The target was ribonuclease P protein subunit p29 from Phlebotominae.

Target sequence: MSSKHFICQRKGVSLDDAEMLHDLWSQYAEGFLKQHNINEDNVKSRSDLKDIVQKMELIGAKIEIKKAKCSSIVGTRGIIIMDSKNMLTLVNLAGRVIHLPKIDCVFEMSIGNLTLLVFGKFLTMRIADRCVKTYKNVLSHEL

Starting nanobody, numbered sequentially along the chain: QVQLVESGGGLVQPGRSLRLSCAASGYTFSDRVMAWYRQAPGKQRELVASIVSERLKAYADSVKGRFTISRDNGKNTVYLQMNSLKPEDTAVYYCNVIFDNYWGQGTQVTVSS

The two are predicted to dock like this:
């Protein structure tokens, strides 16, 4: 194998790799919800849902952006490939990399038959205001 | 500049173990998806294992139960523990940062009597 600049450039990301990661993530995510006894019947009554999902691995999740500061990316579907303190990085269906600031975004995330509405501001730090956000239960079917 | 350095390959008898290491310089692994791929002579490169976190790892069916991927963020290193090695595991093993497409040079593993 040639070693000169064979390292692929960061301009495009393999969709096959992203879909593989999503398949792995899907198995994990369904198991994660089952481990915490979260299902369609009880999700709206779980006051601890936000805390549980904040500990969840998001890399590999397929999401649809519902709200963002940059309105041009609203409606974009993609697979999360990086989850840093303040940013999510997605690969969209065309294989393009999209950087999404967490603070102002809202996205849908599907796990099995359950669809969660996730507010990115609750993913930016571990010191989120739990008392106020717990009352809202932001990962429920509020919409 | 980013460099990935694989080590720990070699010639071993069937049933033995090897531990591969992949250390990075100029790059931090801790928030990246890391993988080991392998390529045997005359075959396409295939995914062996990937790690997102200690709770999210994937393995090729042919290595499940025998190989373990792990990461030491303090040493900026990814490992592949390969137990119960078989001749079919003979290949060049590559460390990869999946979505940044950084590849190491590879390390040869040969399992033979």
């Amino acid at each position: 194998m040639s070693s000169k600049h064979f390292i692929c450039q960061r301009k495009g990301v393999s969709l096959d790799d992203a879909e593989m990661l999503h398949d792995l993530w899907s198995q994990y995510a369904e198991g994660f919800l089952k481990q915490h006894n979260i299902n369609e019947d009880n999700v709206k009554s779980r006051s601890d849902l936000k805390d549980i999902v904040q500990k969840m691995e998001l890399i590999g999740a397929k999401i649809e952006i519902k709200k963002a500061k940059c309105s041009s990316i609203v409606g974009t579907r993609g697979i999360i490939i990086m989850d840093s303190k303040n940013m999510l990085t997605l690969v969209n269906l065309a294989g393009r990399v999209i950087h999404l600031p967490k603070i102002d975004c809202v996205f849908e995330m599907s796990i099995g038959n359950l669809t969660l509405l996730v507010f990115g501001k609750f993913l930016t730090m571990r010191i989120a205001d739990r008392c106020v956000k717990t009352y809202k239960n932001v990962l429920s079917h509020e919409l | 500049q980013v460099q990935l350095v694989e080590s720990g390959g070699g010639l071993v008898q069937p049933g033995r173990s090897l531990r591969l290491s992949c250390a990075a310089s100029g790059y931090t692994f801790s928030d990246r998806v890391m993988a080991w791929y392998r390529q045997a002579p005359g075959k396409q490169r295939e995914l062996v294992a990937s790690i997102v976190s200690e709770r999210l790892k994937a393995y090729a069916d042919s290595v499940k139960g025998r190989f373990t991927i792990s990461r030491d963020n303090g040493k900026n290193t990814v490992y592949l523990q390969m137990n119960s090695l078989k001749p079919e595991d003979t290949a060049v093993y590559y460390c990869n940062v999946i979505f940044d497409n950084y590849w190491g040079q590879g390390t040869q593993v040969t399992v033979s009597s």

All structures and effects on binding described here came from computation, not experiment.

The first variant made the change N101I in CDR3 of the starting nanobody, which had no reliable placement on the target. N101I was expected to weaken the complex. The variant could not be placed reliably either, so no contacts explained the result.

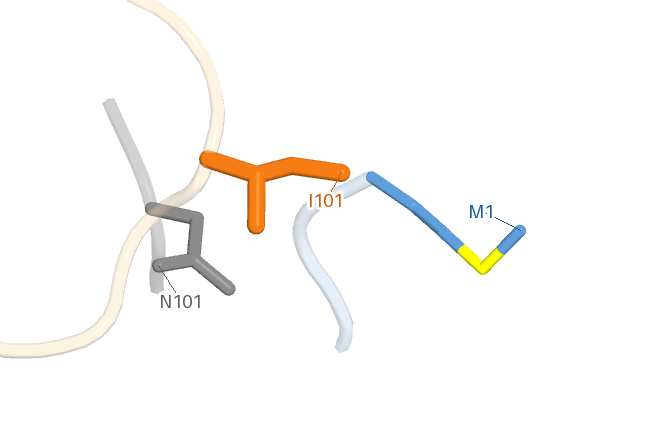
N101I near target M1, with the old binder overlaid on the new pose (old side chain gray, new one orange, target residues blue). Only one of the repeated predictions is pictured each time, with dashes for its possible hydrogen bonds; only those that persist from model to model count as bonds in the text.

A58G in CDR2 and I98M in CDR3 came next, again with no trustworthy earlier contacts. The pair was a predicted gain for binding and became the parent sequence. The binder now had a defined pose, with G58 grazing target L24 and M98 resting against target D17. Either change could have been responsible.

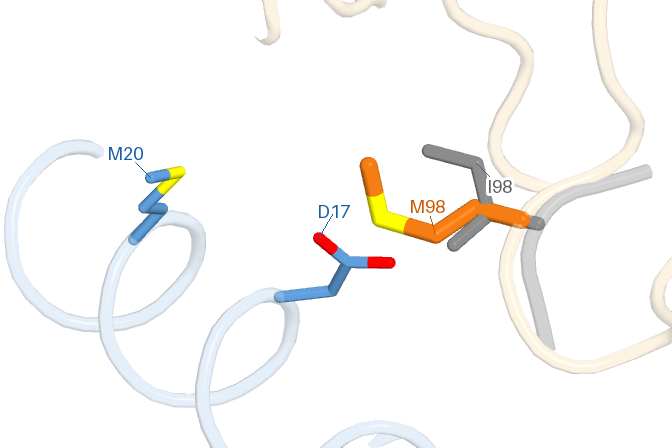
I98M beside target D17 and M20.

L56V shortened a CDR2 leucine that lay against target L24, W25, Y28 and E57, while G58A restored the alanine near L24. When introduced together, they impaired predicted binding. The binder shifted, A58 pressed on L24 and V56 lost W25, though the cost of each was unclear from this variant.

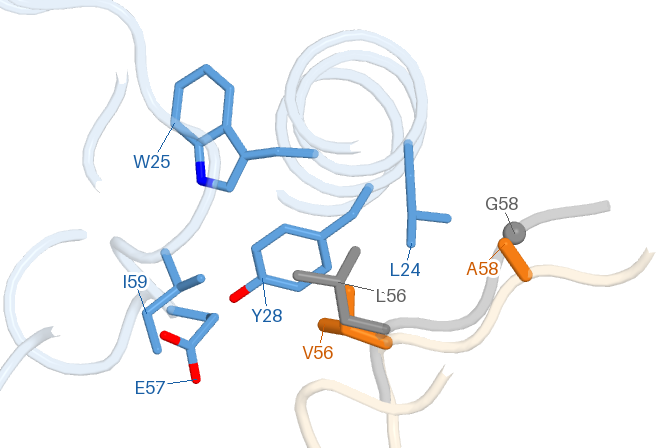
L56V and G58A with target L24, W25, Y28 and E57.

F99H and N101W altered CDR3, where F99 nestled among target V13, D17, A18, L21 and I81, and N101 brushed target C8 and Q9. When they were modeled, the complex was severely destabilized. No dependable pose remained. Polar histidine may have suited the largely hydrophobic pocket poorly, or tryptophan may have been too bulky.

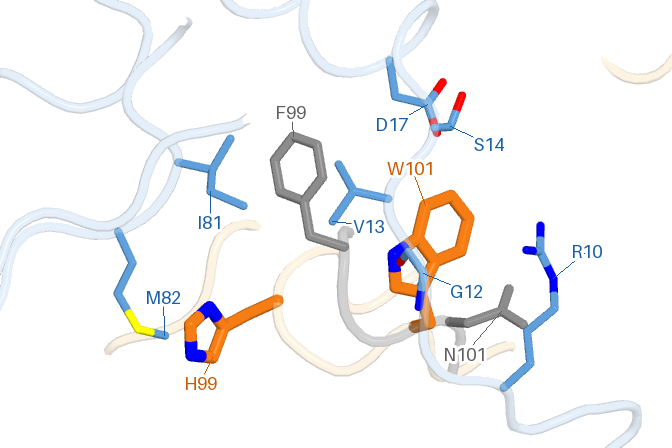
F99H and N101W overlaid on the earlier pose, with target R10, V13, D17 and I81.

S53D changed a CDR2 serine in light contact with target E57, and came with N101I near target C8 and Q9. The pair was expected to weaken the complex. In a shifted pose, I101 met target R10, which also hydrogen-bonded to the binder's F99 backbone, but binder Y37 lost its hydrogen bond to target D17. D53 sat close to E57, so repulsion between the acids plausibly contributed.

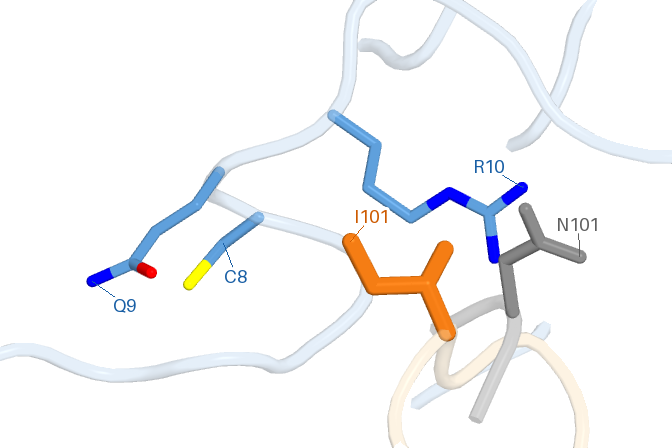
N101I with target C8, Q9 and R10.

F99Y added a hydroxyl to the ring lodged among target V13, D17, A18, L21 and I81. It was a loss for computed binding. Y99 kept the hydrophobic contacts and hydrogen-bonded to the D17 backbone, which probably did not repay the cost of burying a polar group.

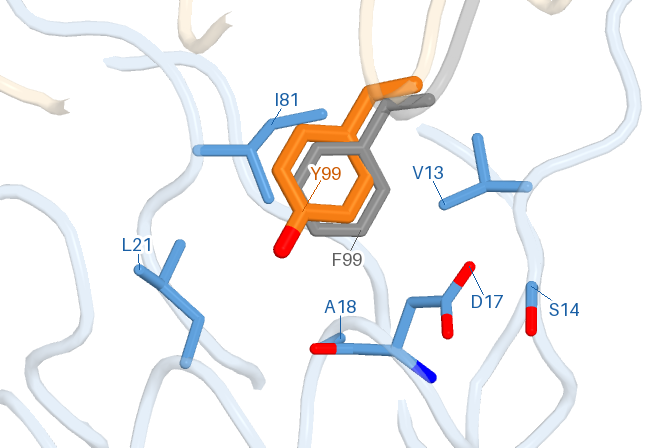
F99Y among target V13, D17, A18, L21 and I81.

M98T put a short, polar residue in place of the methionine against target D17. When introduced into this binder, it had little effect on predicted binding, and M98 stayed. T98 still reached D17 after a shift in pose, suggesting that this contact did not need a long side chain.

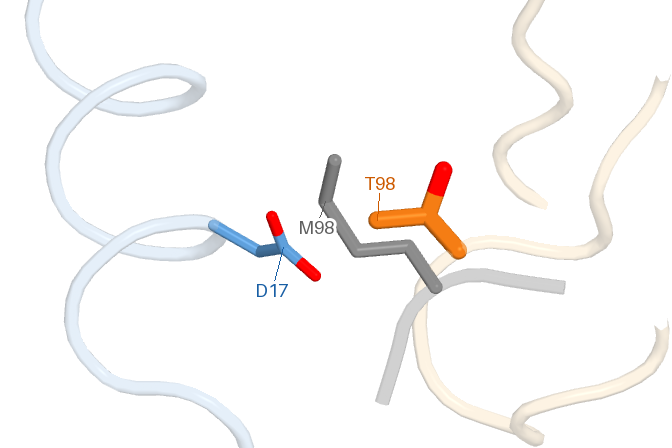
M98T next to target D17.

G58W placed a large aromatic group where glycine had skimmed target L24. When it was modeled, the complex was essentially unaffected. W58 lay against target M20 and L24, but the binder moved, separating its L47 from M20 and its L56 from target W25. Gains and losses may have canceled, and G58 was retained.

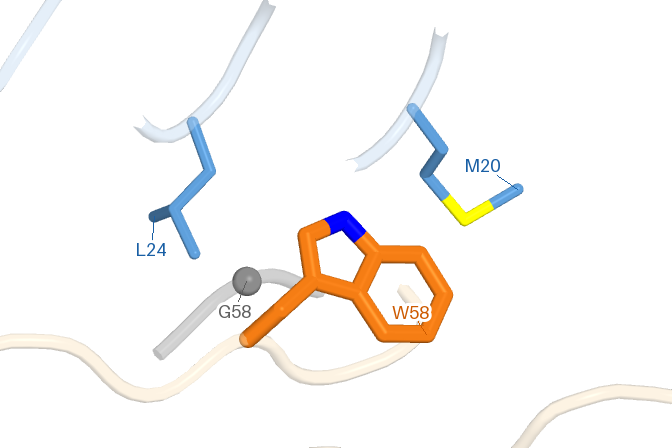
G58W with target M20 and L24.

V52T altered a CDR2 valine touching target E57 and I59, alongside F99Y in the pocket around target L21. The combination was expected to weaken the complex greatly, and it left the pose uncertain. Since F99Y alone had cost less, a hydroxyl at position 52, beside hydrophobic I59, probably added to the damage.

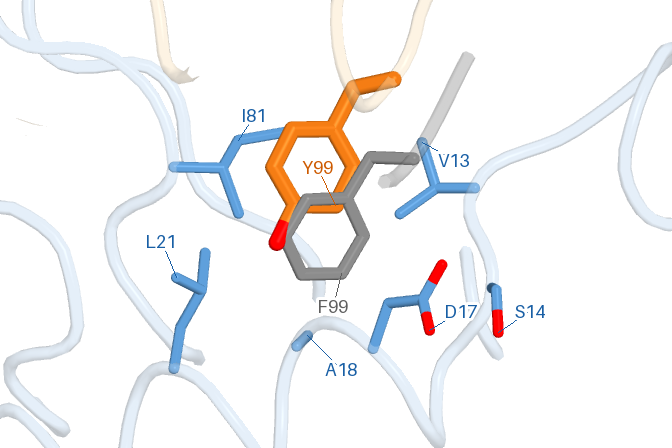
F99Y with target V13, D17, L21 and I81.

L56V was then made alone, at the leucine contacting target L24, W25, Y28 and E57. It was roughly binding-neutral in the model and was not kept. V56 lost W25, but a shift brought binder V33 onto target L21, perhaps compensating. This pointed to G58A as the liability in the earlier pair, although size could not be the whole reason, given that tryptophan was tolerated there.

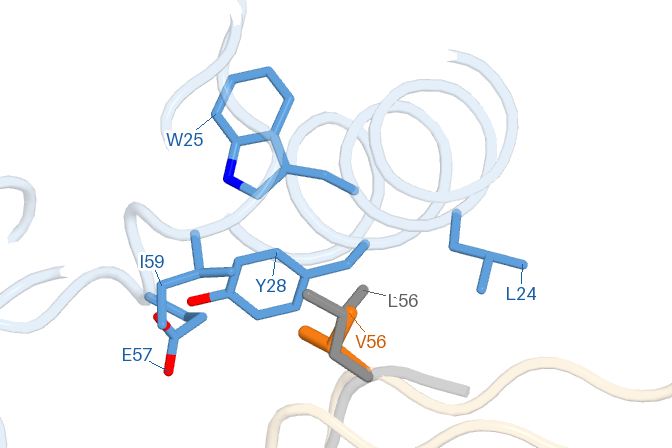
L56V beside target L24, W25, Y28 and E57.

N101G removed the side chain that lightly touched target C8 and Q9. In this binder it made no appreciable difference to predicted binding, so N101 remained. G101 kept only a glancing contact with Q9, implying that the asparagine had contributed little.

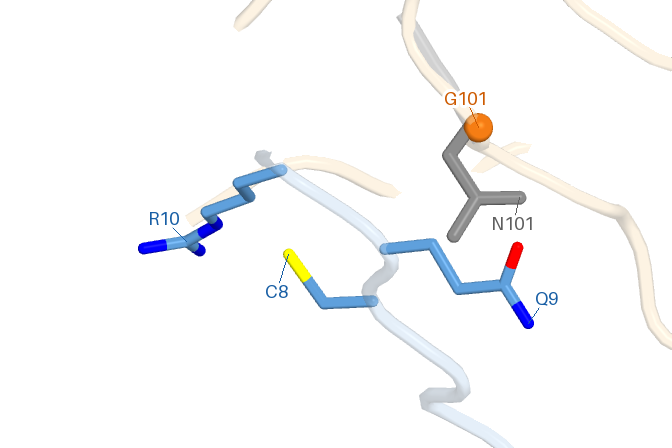
N101G near target C8, Q9 and R10.

R32I replaced a CDR1 arginine resting on target M82, and L56F enlarged the leucine against target L24, W25, Y28 and E57. When both were modeled, the complex was destabilized. F56 kept those neighbors, but I32 found no lasting partner, and the shifted binder lost the hydrogen bond from its Y37 to target D17. Neither change could be blamed separately.

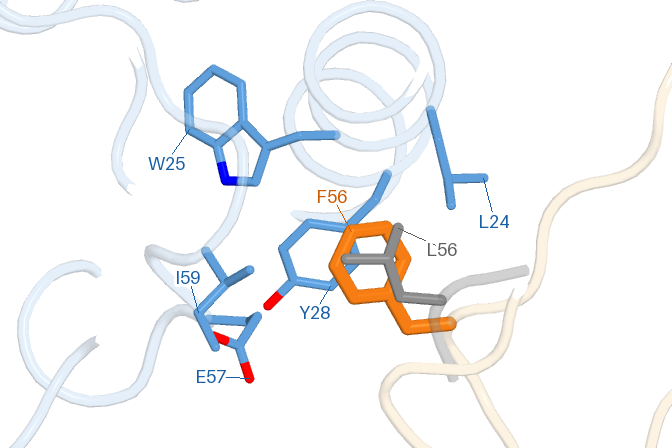
L56F against target L24, W25, Y28 and E57.

V33I enlarged a CDR1 valine that only just reached target I59. It was expected to leave the complex about unchanged and was not carried forward. I33 sat more fully against I59 in a shifted pose, but the closer contact apparently added little.

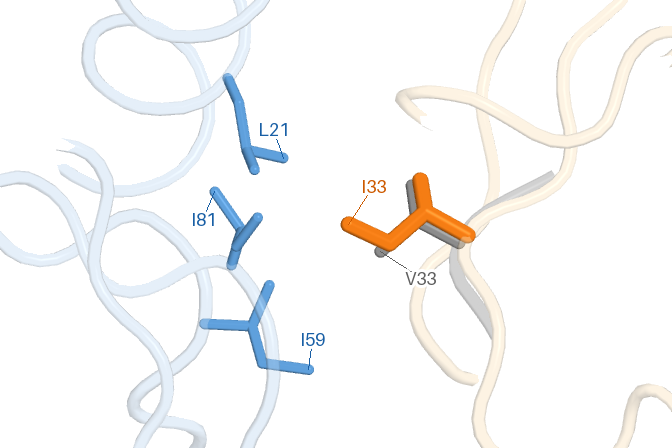
V33I with target L21, I59 and I81.

L56I reshaped the side chain against target L24, W25, Y28 and E57, while D100S replaced a CDR3 aspartate with no consistent target contact. The pair was a computed gain for binding and joined the parent sequence. The binder moved, leaving I56 on Y28 and E57, and S100 brushing target C8 and Q9. Removing a charge from the interface edge may have helped, but the contacts offered no clear explanation.

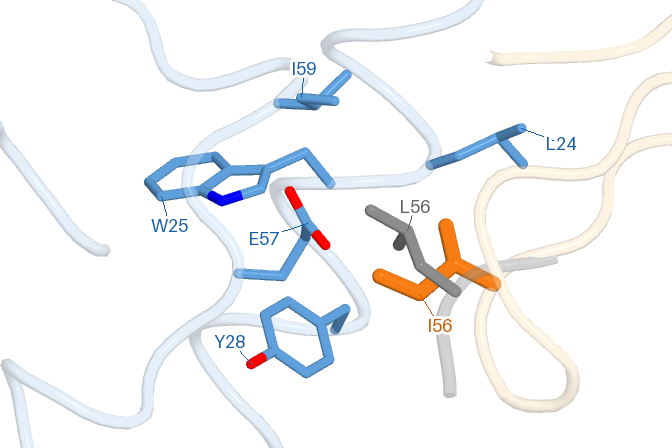
L56I with target L24, W25, Y28 and E57.

R32V swapped the arginine on target M82 for a small hydrophobic residue. When introduced, it improved predicted binding and was carried forward. V32 still touched M82, while binder D31 settled against target D83 and S84 and formed a backbone-to-backbone hydrogen bond with D83. Valine probably let CDR1 fit more closely, outweighing the loss of the bond between binder Y37 and target D17.

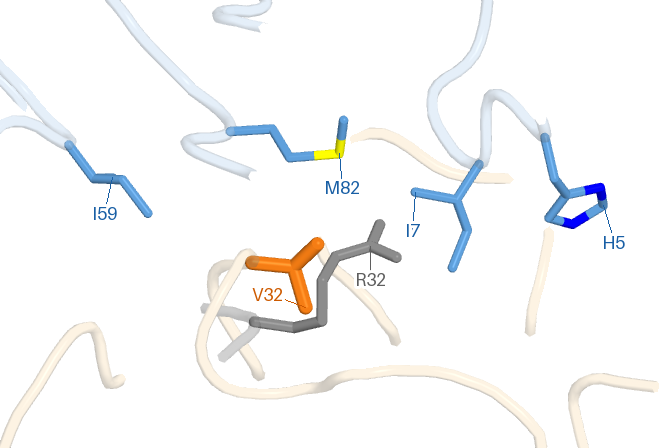
R32V among target H5, I7, I59 and M82.

Y27F removed the hydroxyl from a CDR1 tyrosine lying against target H5 and I7. When it was modeled, the complex was stabilized, and F27 entered the parent sequence. The ring kept I7 and gave up H5. A fully nonpolar side chain likely suited the isoleucine surface better.

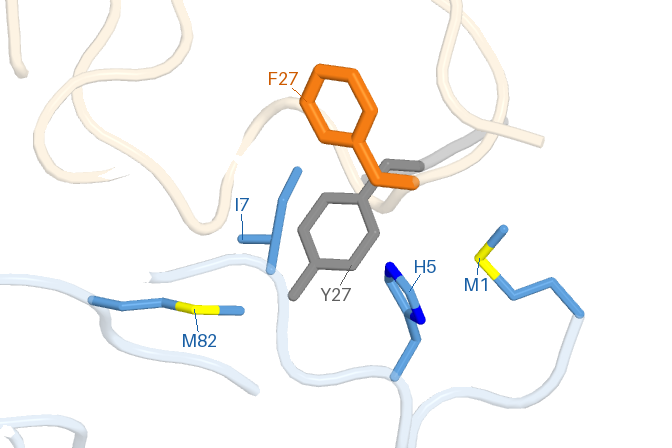
Y27F near target M1, H5, I7 and M82.

K57I changed a CDR2 lysine at the fringe of target L24, and S100Y a serine that by now skimmed target I7, C8 and Q9. Together they were expected to leave the complex about as stable, and neither was kept. I57 still only grazed L24, and Y100 made faint contact with target I81, M82 and T89. Binder F27 and V97 lost I7, and binder D31 lost M82, so the contacts did not readily explain the neutral result.

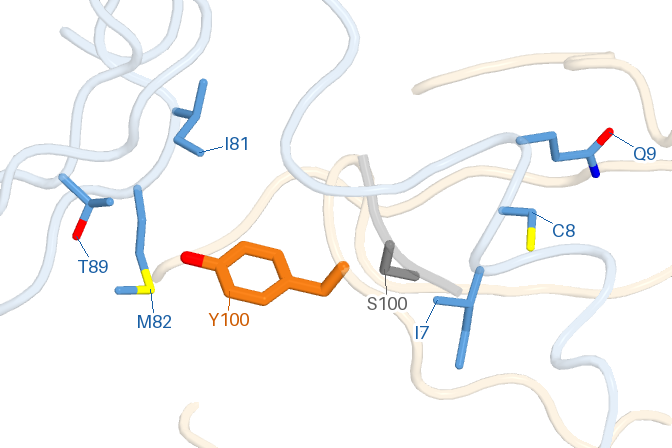
S100Y with target I7, C8, Q9, I81, M82 and T89.

I56V trimmed an isoleucine that in the current parent sequence touched target L24, W25, Y28 and E57. It came with F99I, at the pocket residue whose backbone now hydrogen-bonded to that of target Q9. The pair was a large loss for predicted binding. V56 lost L24 and W25, while I99 kept its pocket neighbors but made backbone hydrogen bonds to target S14 and D17 instead. The shifted binder gained contacts with target S3 and F6, yet its F27 left target I7 and its D31 left target D83. That disruption of CDR1 may explain the loss.

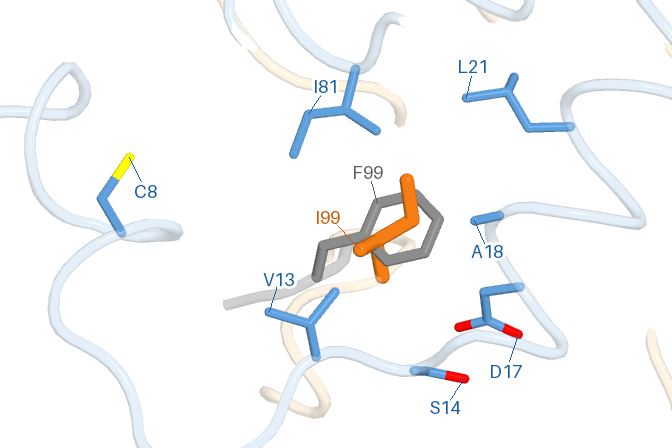
F99I among target V13, S14, D17, A18, L21 and I81.

The best design carried Y27F, R32V, L56I, A58G, I98M and D100S. It had a confidently modeled interface and was predicted to bind far better than the starting nanobody.

Final sequence: QVQLVESGGGLVQPGRSLRLSCAASGFTFSDVVMAWYRQAPGKQRELVASIVSERIKGYADSVKGRFTISRDNGKNTVYLQMNSLKPEDTAVYYCNVMFSNYWGQGTQVTVSS

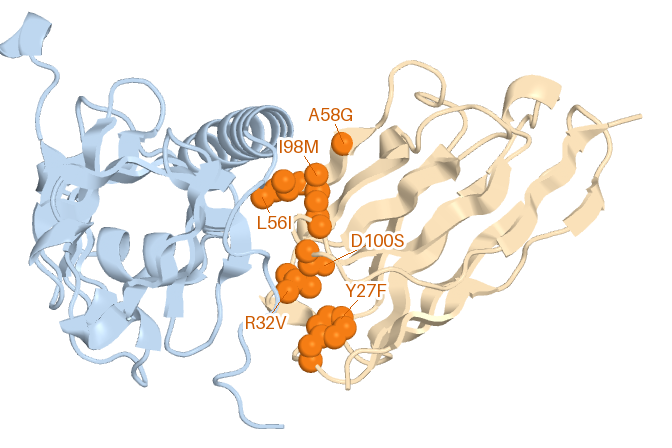
The final complex, with the target pale blue, the binder pale orange and side chains that differ from the start as orange spheres.

For this target, the predictions favored phenylalanine at binder position 99, in the pocket formed by target V13, D17, A18, L21 and I81. In CDR1 they favored nonpolar F27 on target I7, which binder V97 and Y102 also touched, and small V32 on target M82, with the binder's D31 backbone paired to target D83. In CDR2 they favored aliphatic side chains: V52 against target E57 and I59, and I56 against target L24, W25, Y28 and E57. Binder positions 33, 57, 98 and 100 tolerated alternatives. The changes to avoid were tyrosine at 99, isoleucine at 101 and, judging only from paired changes, other replacements of F99, a polar residue at 52, alanine at 58 and an acid at 53 beside target E57.